# Mutating a helical minibinder against a Nitrospirota response regulator

The target was a response regulator from a Nitrospirota bacterium, possibly a single domain of the full protein. Its site comprised two helices and the adjoining loops, where a hydrophobic patch lay among charged and polar side chains.

Target sequence: MPWHRSCSSDCMMQGENVKRRSPTNALVIDAHSDIREVLSDMLRHEGYRVKAVGSGAEGLRQVMQDHYEVALLDIRLPDLDGPSVLRVMRELDPSLPIIVLTGYATVENTMKTRVKSAFAHLTKPYNQEEIKTILRRAVGVNRLAEKCEQVRSAAQRWQIG

Starting binder, 80 residues: MSRRERRRRFLFRKAIRLMKIYARLVGGKMPDSIEDAIADIEKRIKTAKSPPLRRLLIVFRDLLKELYEELKKEEEEEEQ

Predicted complex (target, then binder):
């Protein structure tokens, strides 16, 4: 099938496995509306369904209410301590890879320790290709973790050991 | 399993995880219910001396309240 046969919305192709995955849900947490818009546009171009919010509290609400396959979190938040938000998000959904965004090239060593649970750390301004690569890896790890959980649950049910 | 039951289990699991995080944060036991957790958090908000801790506790309380109301709404709609 020619590539141009489908609309541009999701690059659909006639095939056996293309329609089995729903759009990947991505969460963007950044206080600056310009940055939220830029990241959202890039993510939507890559095929993500994006929710973008301006505060830590709203980010936590989103993780409480919906499932996300990747999150971008600016550590500088107007309402909450960013590393604390990261920790809470990770504990709310251990399978959720979180990419931390910072505006500093020289993050203090104490901050680096507090954000070690993130999947990756990026410093503004972002290289678009670096972000796209990290996003693909993060989603791949999430999907692998989901499969491992299915296998572990099956093994425990059968009491293998 | 119905869509409503899947949604209810999802919300309940998230509420349980948030309550566990809260218990670790304050060094206490796991609350017995969402209602008990909300009441306990409200007491600690009144006495918290650390502004960053107080702000986080307020968010926890508000999130649990929203989940509690959503869970009650799902239960009422199922009974109809």
């Amino acid at each position: 099938m020619p590539w141009h046969r489908s609309c541009s919305s999701d690059c659909m192709m006639q095939g056996e496995n293309v329609k089995r995955r729903s759009p990947t849900n991505a969460l963007v947490i950044d206080a600056h509306s310009d940055i939220r818009e830029v990241l959202s546009d890039m993510l939507r171009h890559e095929g993500y369904r994006v929710k973008a919010v301006g505060s830590g509290a709203e980010g936590l609400r989103q993780v409480m209410q919906d499932h996300y396959e990747v999150a971008l979190l600016d550590i500088r938040l107007p309402d909450l301590d960013g590393p604390s938000v990261l920790r809470v998000m990770r504990e709310l959904d251990p399978s959720l890879p979180i990419i931390v965004l910072t505006g500093y090239a020289t993050v203090e060593n104490t901050m680096k320790t507090r954000v070690k649970s993130a999947f990756a750390h990026l410093t503004k301004p972002y290289n678009q290709e670096e972000i796209k690569t990290i996003l693909r890896r993060a989603v791949g790890v999430n999907r692998l973790a989901e499969k491992c959980e299915q296998v572990r649950s099956a093994a425990q049910r059968w009491q293998i050991g | 399993m119905s869509r409503r039951e899947r949604r209810r289990r999802f919300l309940f699991r998230k509420a349980i995880r948030l309550m566990k995080i809260y218990a670790r944060l304050v060094g206490g036991k796991m609350p017995d219910s969402i209602e008990d957790a909300i009441a306990d958090i409200e007491k600690r908000i009144k006495t918290a001396k650390s502004p960053p801790l107080r702000r986080l506790l307020i968010v926890f309380r508000d999130l649990l309240k929203e989940l509690y109301e959503e869970l009650k709404k799902e239960e009422e709609e199922e009974e109809q």

Helices 1 and 3 of the binder covered the target's A57, L60, M64, L80, V88 and L92, and reached its polar R61, Q65, D66 and E91. Every verdict on binding here came from a predicted interface, so structures and outcomes alike were computed, not measured. Each design added one mutation to the parent sequence, meaning the best sequence up to that point.

## E66→Q

E66, on binder helix 3, lay against the target's R61 and formed a salt bridge with it. The E66→Q variant, modelled in complex with the target, was seemingly a much weaker binder. It could not be placed reliably, so there were no new contacts to read. Glutamine has nearly the shape of glutamate but is neutral, which suggested that the charge mattered.

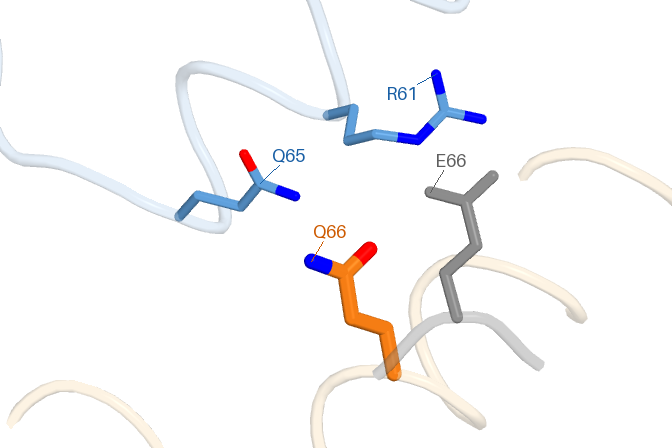
E66→Q, with the old side chain in gray, the new one in orange, and target residues R61 and Q65 in blue. In every panel, a dashed line is a polar contact in that particular model; the description keeps to bonds found in a majority of the models.

## E66→I

This mutation replaced the same glutamate, the partner of target R61, with a branched hydrocarbon. When E66→I was modelled, the complex was destabilized, and the binder's position was uncertain. Isoleucine could in principle rest against the aliphatic stem of an arginine, but that was apparently no substitute for an ion pair.

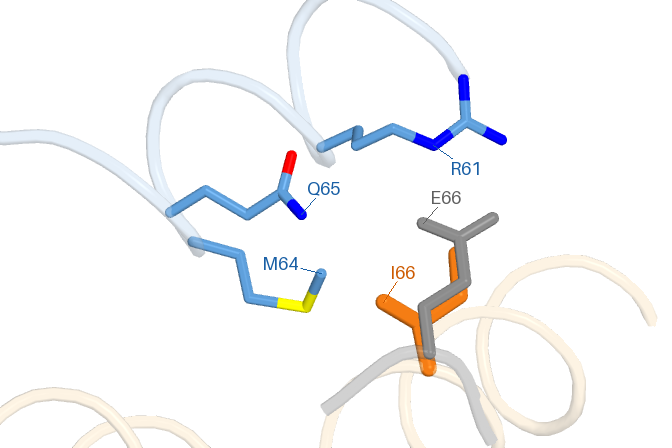
E66→I, shown with target residues R61, M64 and Q65.

## R24→N

On binder helix 1, R24 formed a salt bridge with the target's E91. Against the parent sequence, R24→N was predicted to be far worse. No trustworthy arrangement emerged, but asparagine is short and uncharged, and it probably could not replace the link to E91.

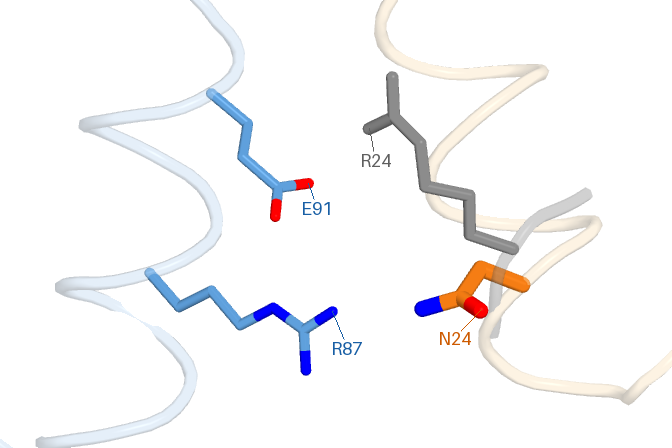
R24→N, shown with target residues R87 and E91.

## K14→V

K14, on binder helix 1, donated a hydrogen bond to the backbone of target V63 and leaned on target M64. Modelled with the target, the K14→V variant appeared to bind much more weakly. Its placement was unresolved. Valine has neither lysine's reach nor its amino group, so both interactions may have suffered.

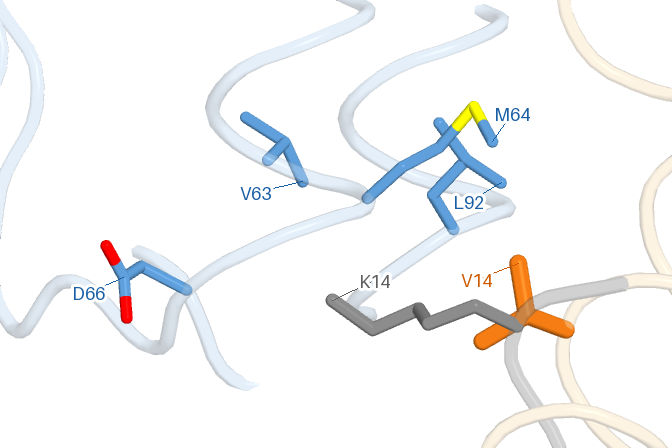
K14→V, shown with target residues V63, M64, D66 and L92.

## I21→V

I21, on binder helix 1, nestled against the target's V88, E91 and L92. Modelling I21→V, which removed a single carbon, gave a less stable complex. Valine retained the contact with E91 but no longer packed against V88 or L92. The extra carbon seemed to be what let this position fill the hydrophobic surface.

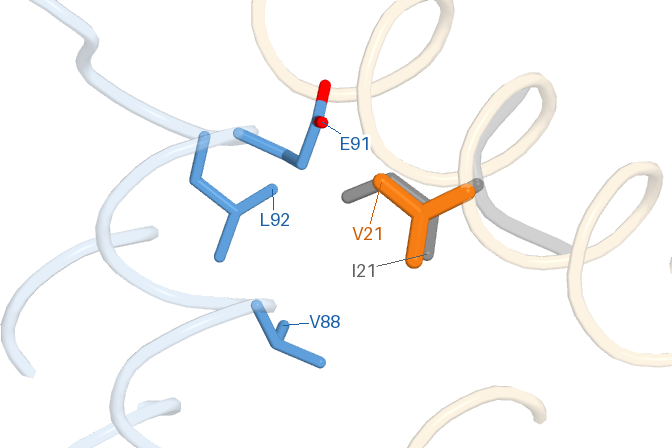
I21→V, shown with target residues V88, E91 and L92.

## R24→D

This mutation reversed the charge of the binder arginine that paired with target E91. Compared with the parent sequence, R24→D came out far worse in the prediction, and no dependable binding mode was found. Aspartate may have repelled E91, although neutral asparagine had also done badly, so loss of the long, positive side chain was the simpler explanation.

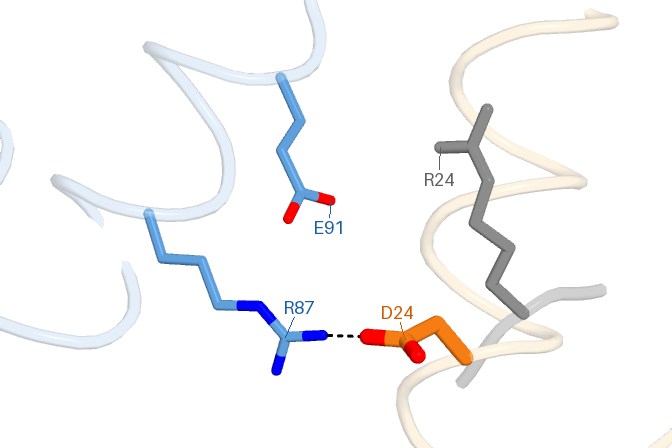
R24→D, shown with target residues R87 and E91.

## R55→K

R55, on binder helix 3, was hydrogen-bonded to the backbone of D79 in a target loop. The R55→K variant, in its modelled complex, looked a much stronger binder and became the parent sequence. Lysine gave up the hydrogen bond and only grazed target D79 and L80, while the neighbouring binder residue L56 now packed against L80. Perhaps removing the bulky guanidinium group let this part of the helix settle into a more useful hydrophobic contact.

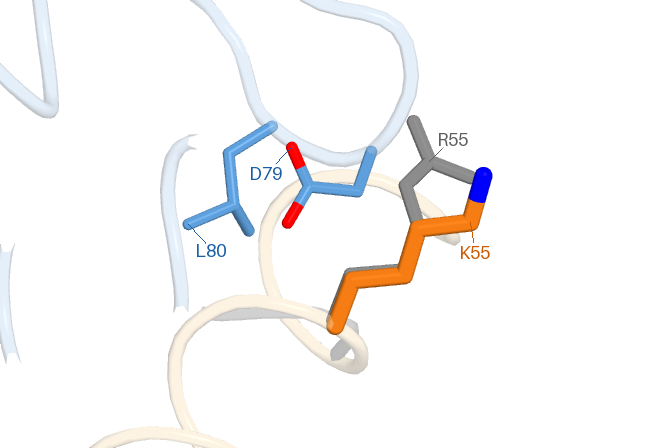
R55→K, shown with target residues D79 and L80.

## R7→H

In the new parent sequence, R7 on helix 1 hydrogen-bonded to both the backbone and the side chain of target Q65, and formed a salt bridge with target D66. When R7→H was modelled, the complex was strongly destabilized. Histidine scarcely reached Q65, and binder R17 also lost its hydrogen bond to the backbone of target L92. A shorter, mostly neutral ring probably could not sustain arginine's polar network.

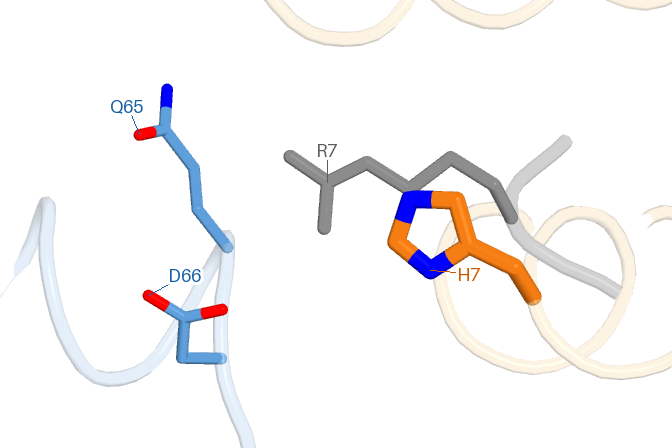
R7→H, shown with target residues Q65 and D66.

## L18→F

L18, on binder helix 1, sat against the target's M64 and L92 in the hydrophobic patch. Relative to the parent sequence, L18→F was computed to be far worse. Phenylalanine touched the same residues, but the contact between binder L56 and target L80 disappeared. The local contacts did not explain the drop, though the larger ring may have altered how the binder seated.

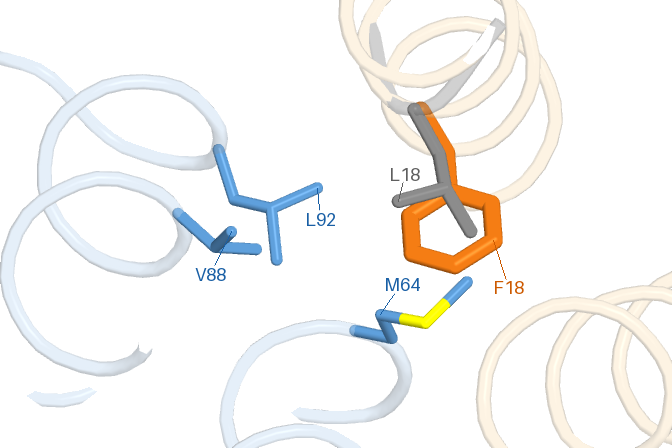
L18→F, shown with target residues M64, V88 and L92.

## L11→F

L11, on binder helix 1, only brushed the target's M64 and Q65. In complex with the target, the modelled L11→F variant seemed a much weaker binder. The ring made the same marginal contacts. Meanwhile, binder R7 lost its hydrogen bond to the target's Q65 backbone and its salt bridge with D66, and binder F10 came away from target H67. The added bulk apparently disturbed its neighbours without contributing anything itself.

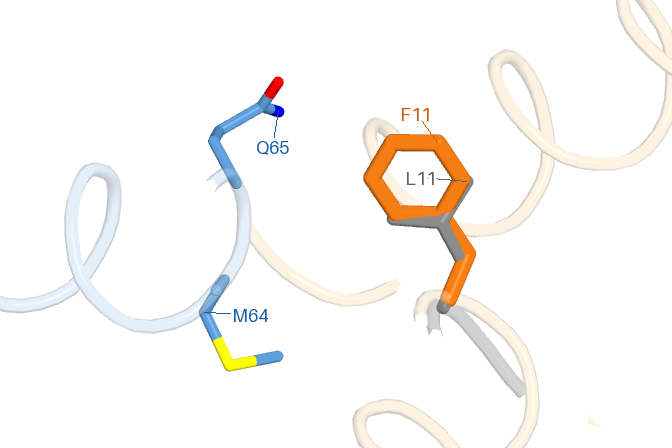
L11→F, shown with target residues M64 and Q65.

## E70→D

E70, on binder helix 3, made only glancing contact with target Q65. With E70→D in the model, the complex lost stability. The shorter acid gained a hydrogen bond to Q65, but binder L67 no longer rested on target M64. This looked like a poor exchange, since a peripheral hydrogen bond competes with water and often yields less than hydrophobic packing.

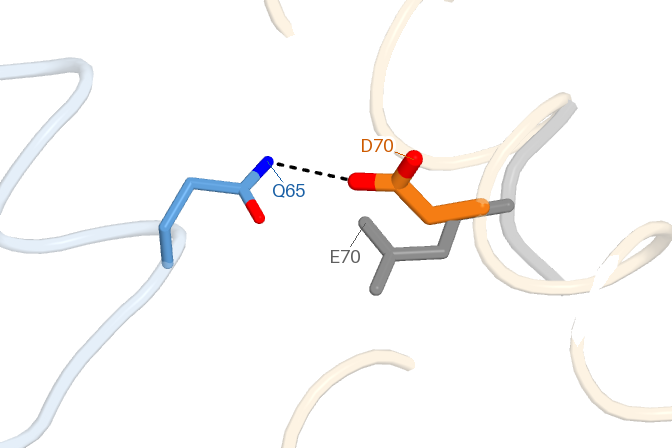
E70→D, shown with target residue Q65.

## R17→K

R17, on binder helix 1, hydrogen-bonded to the backbone of target L92 and lay across the target's L92 and P94. The prediction put R17→K far below the parent sequence. Lysine preserved both interactions with L92 but lost P94, and binder L56 parted from target L80. Charge and a hydrogen bond were apparently insufficient here, and arginine's broad, flat end may have helped to position the binder.

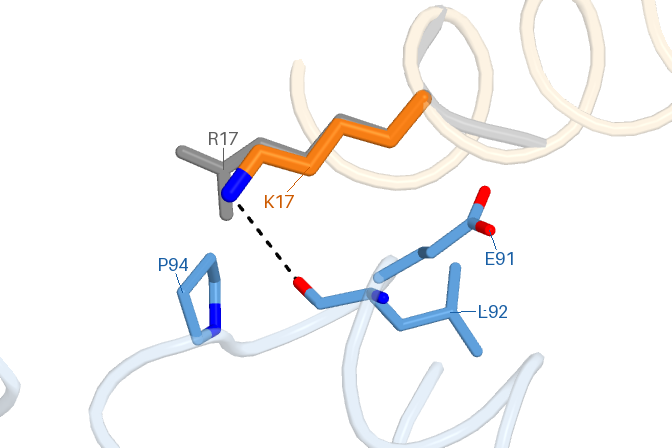
R17→K, with the old binder overlaid on the new pose, beside target residues E91, L92 and P94.

## F10→L

The ring of F10, on binder helix 1, lay against the target's Q65, D66 and H67, where a helix ran into a loop. The F10→L variant, modelled with the target, was seemingly much weaker at binding. It had no well-defined position on the target. Leucine is also hydrophobic, so the size or flat face of the ring was probably what counted.

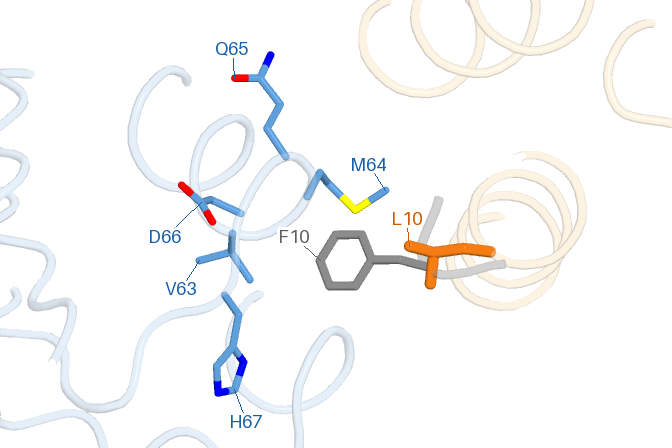
F10→L, shown with target residues V63, M64, Q65, D66 and H67.

## E66→V

Binder E66 still lay along target R61 and paired with its charge. When E66→V was modelled, the complex became far less stable. Valine hardly touched the target's R61 or Q65. Further away, binder R17 lost its hydrogen bond to target L92, and binder L56 left target L80. As with glutamine and isoleucine, the likeliest cause was the missing negative charge.

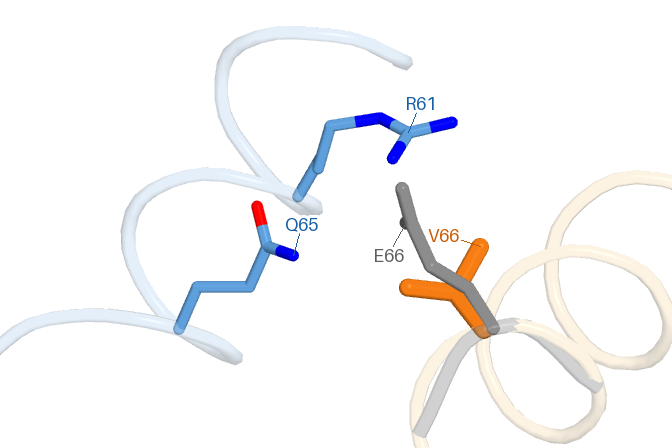
E66→V, with the old binder overlaid on the new pose, beside target residues R61 and Q65.

## L25→D

L25, on binder helix 1, had no consistent contact with the target. Against the parent sequence, L25→D was predicted to be better, and it was carried forward alongside R55→K. Aspartate formed a salt bridge with target R87, and the hydrogen bond from binder R17 moved from the backbone of target L92 to that of E91. The gain plausibly came from giving R87 an oppositely charged partner at a previously idle position.

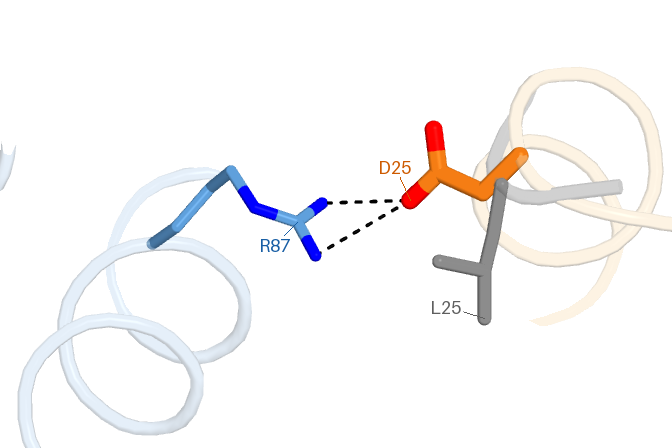
L25→D, shown with target residue R87.

## F10→V

This mutation put a small, branched side chain in place of the binder ring that covered target Q65, D66 and H67. Modelling F10→V greatly destabilized the complex and left the binder without a credible placement. As with leucine, the result suggested that a smaller aliphatic group could not span this stretch of the target.

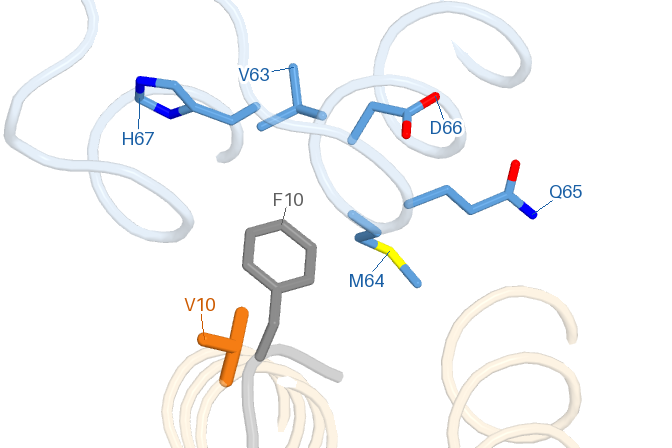
F10→V, shown with target residues V63, M64, Q65, D66 and H67.

## R55→K/L25→D

The best design overall carried R55→K/L25→D. It was predicted to bind far better than the starting sequence, and its interface was modelled with confidence.

Final sequence: MSRRERRRRFLFRKAIRLMKIYARDVGGKMPDSIEDAIADIEKRIKTAKSPPLRKLLIVFRDLLKELYEELKKEEEEEEQ

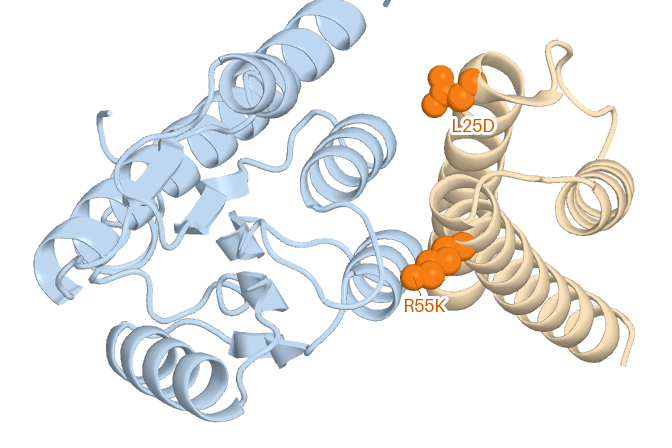
The whole final complex, with the target in pale blue, the binder in pale orange, and the side chains changed by R55→K/L25→D as orange spheres.

## What the predictions favored

At the centre, the predictions favored closely fitted hydrophobic side chains. Binder L18, I21, L63 and L67 covered the patch around target M64, V88 and L92, supported by binder V59 and F60. Size appeared to matter in both directions, since valine at 21 and phenylalanine at 18 each lowered predicted binding. The roles of V59, F60, L63 and L67 rested on contacts alone, as none was mutated. At the edge, position 10 did better with phenylalanine against target Q65, D66 and H67 than with leucine or valine.

Around that centre, the models preferred complementary charges: binder E66 opposite target R61, R24 opposite E91, and D25 opposite R87. They also favored the long, basic R7, K14 and R17, which reached the target's backbone. Arginine and lysine were not interchangeable, with arginine preferred at binder position 17 and lysine at 55.

The changes to avoid, on these predictions, were removing the paired charges at binder positions 24 and 66, shortening the side chains at 7, 10, 14, 17 and 21, and adding aromatic bulk at 11 or 18. Trading hydrophobic packing for a peripheral hydrogen bond, as happened with E70→D, was also disfavored.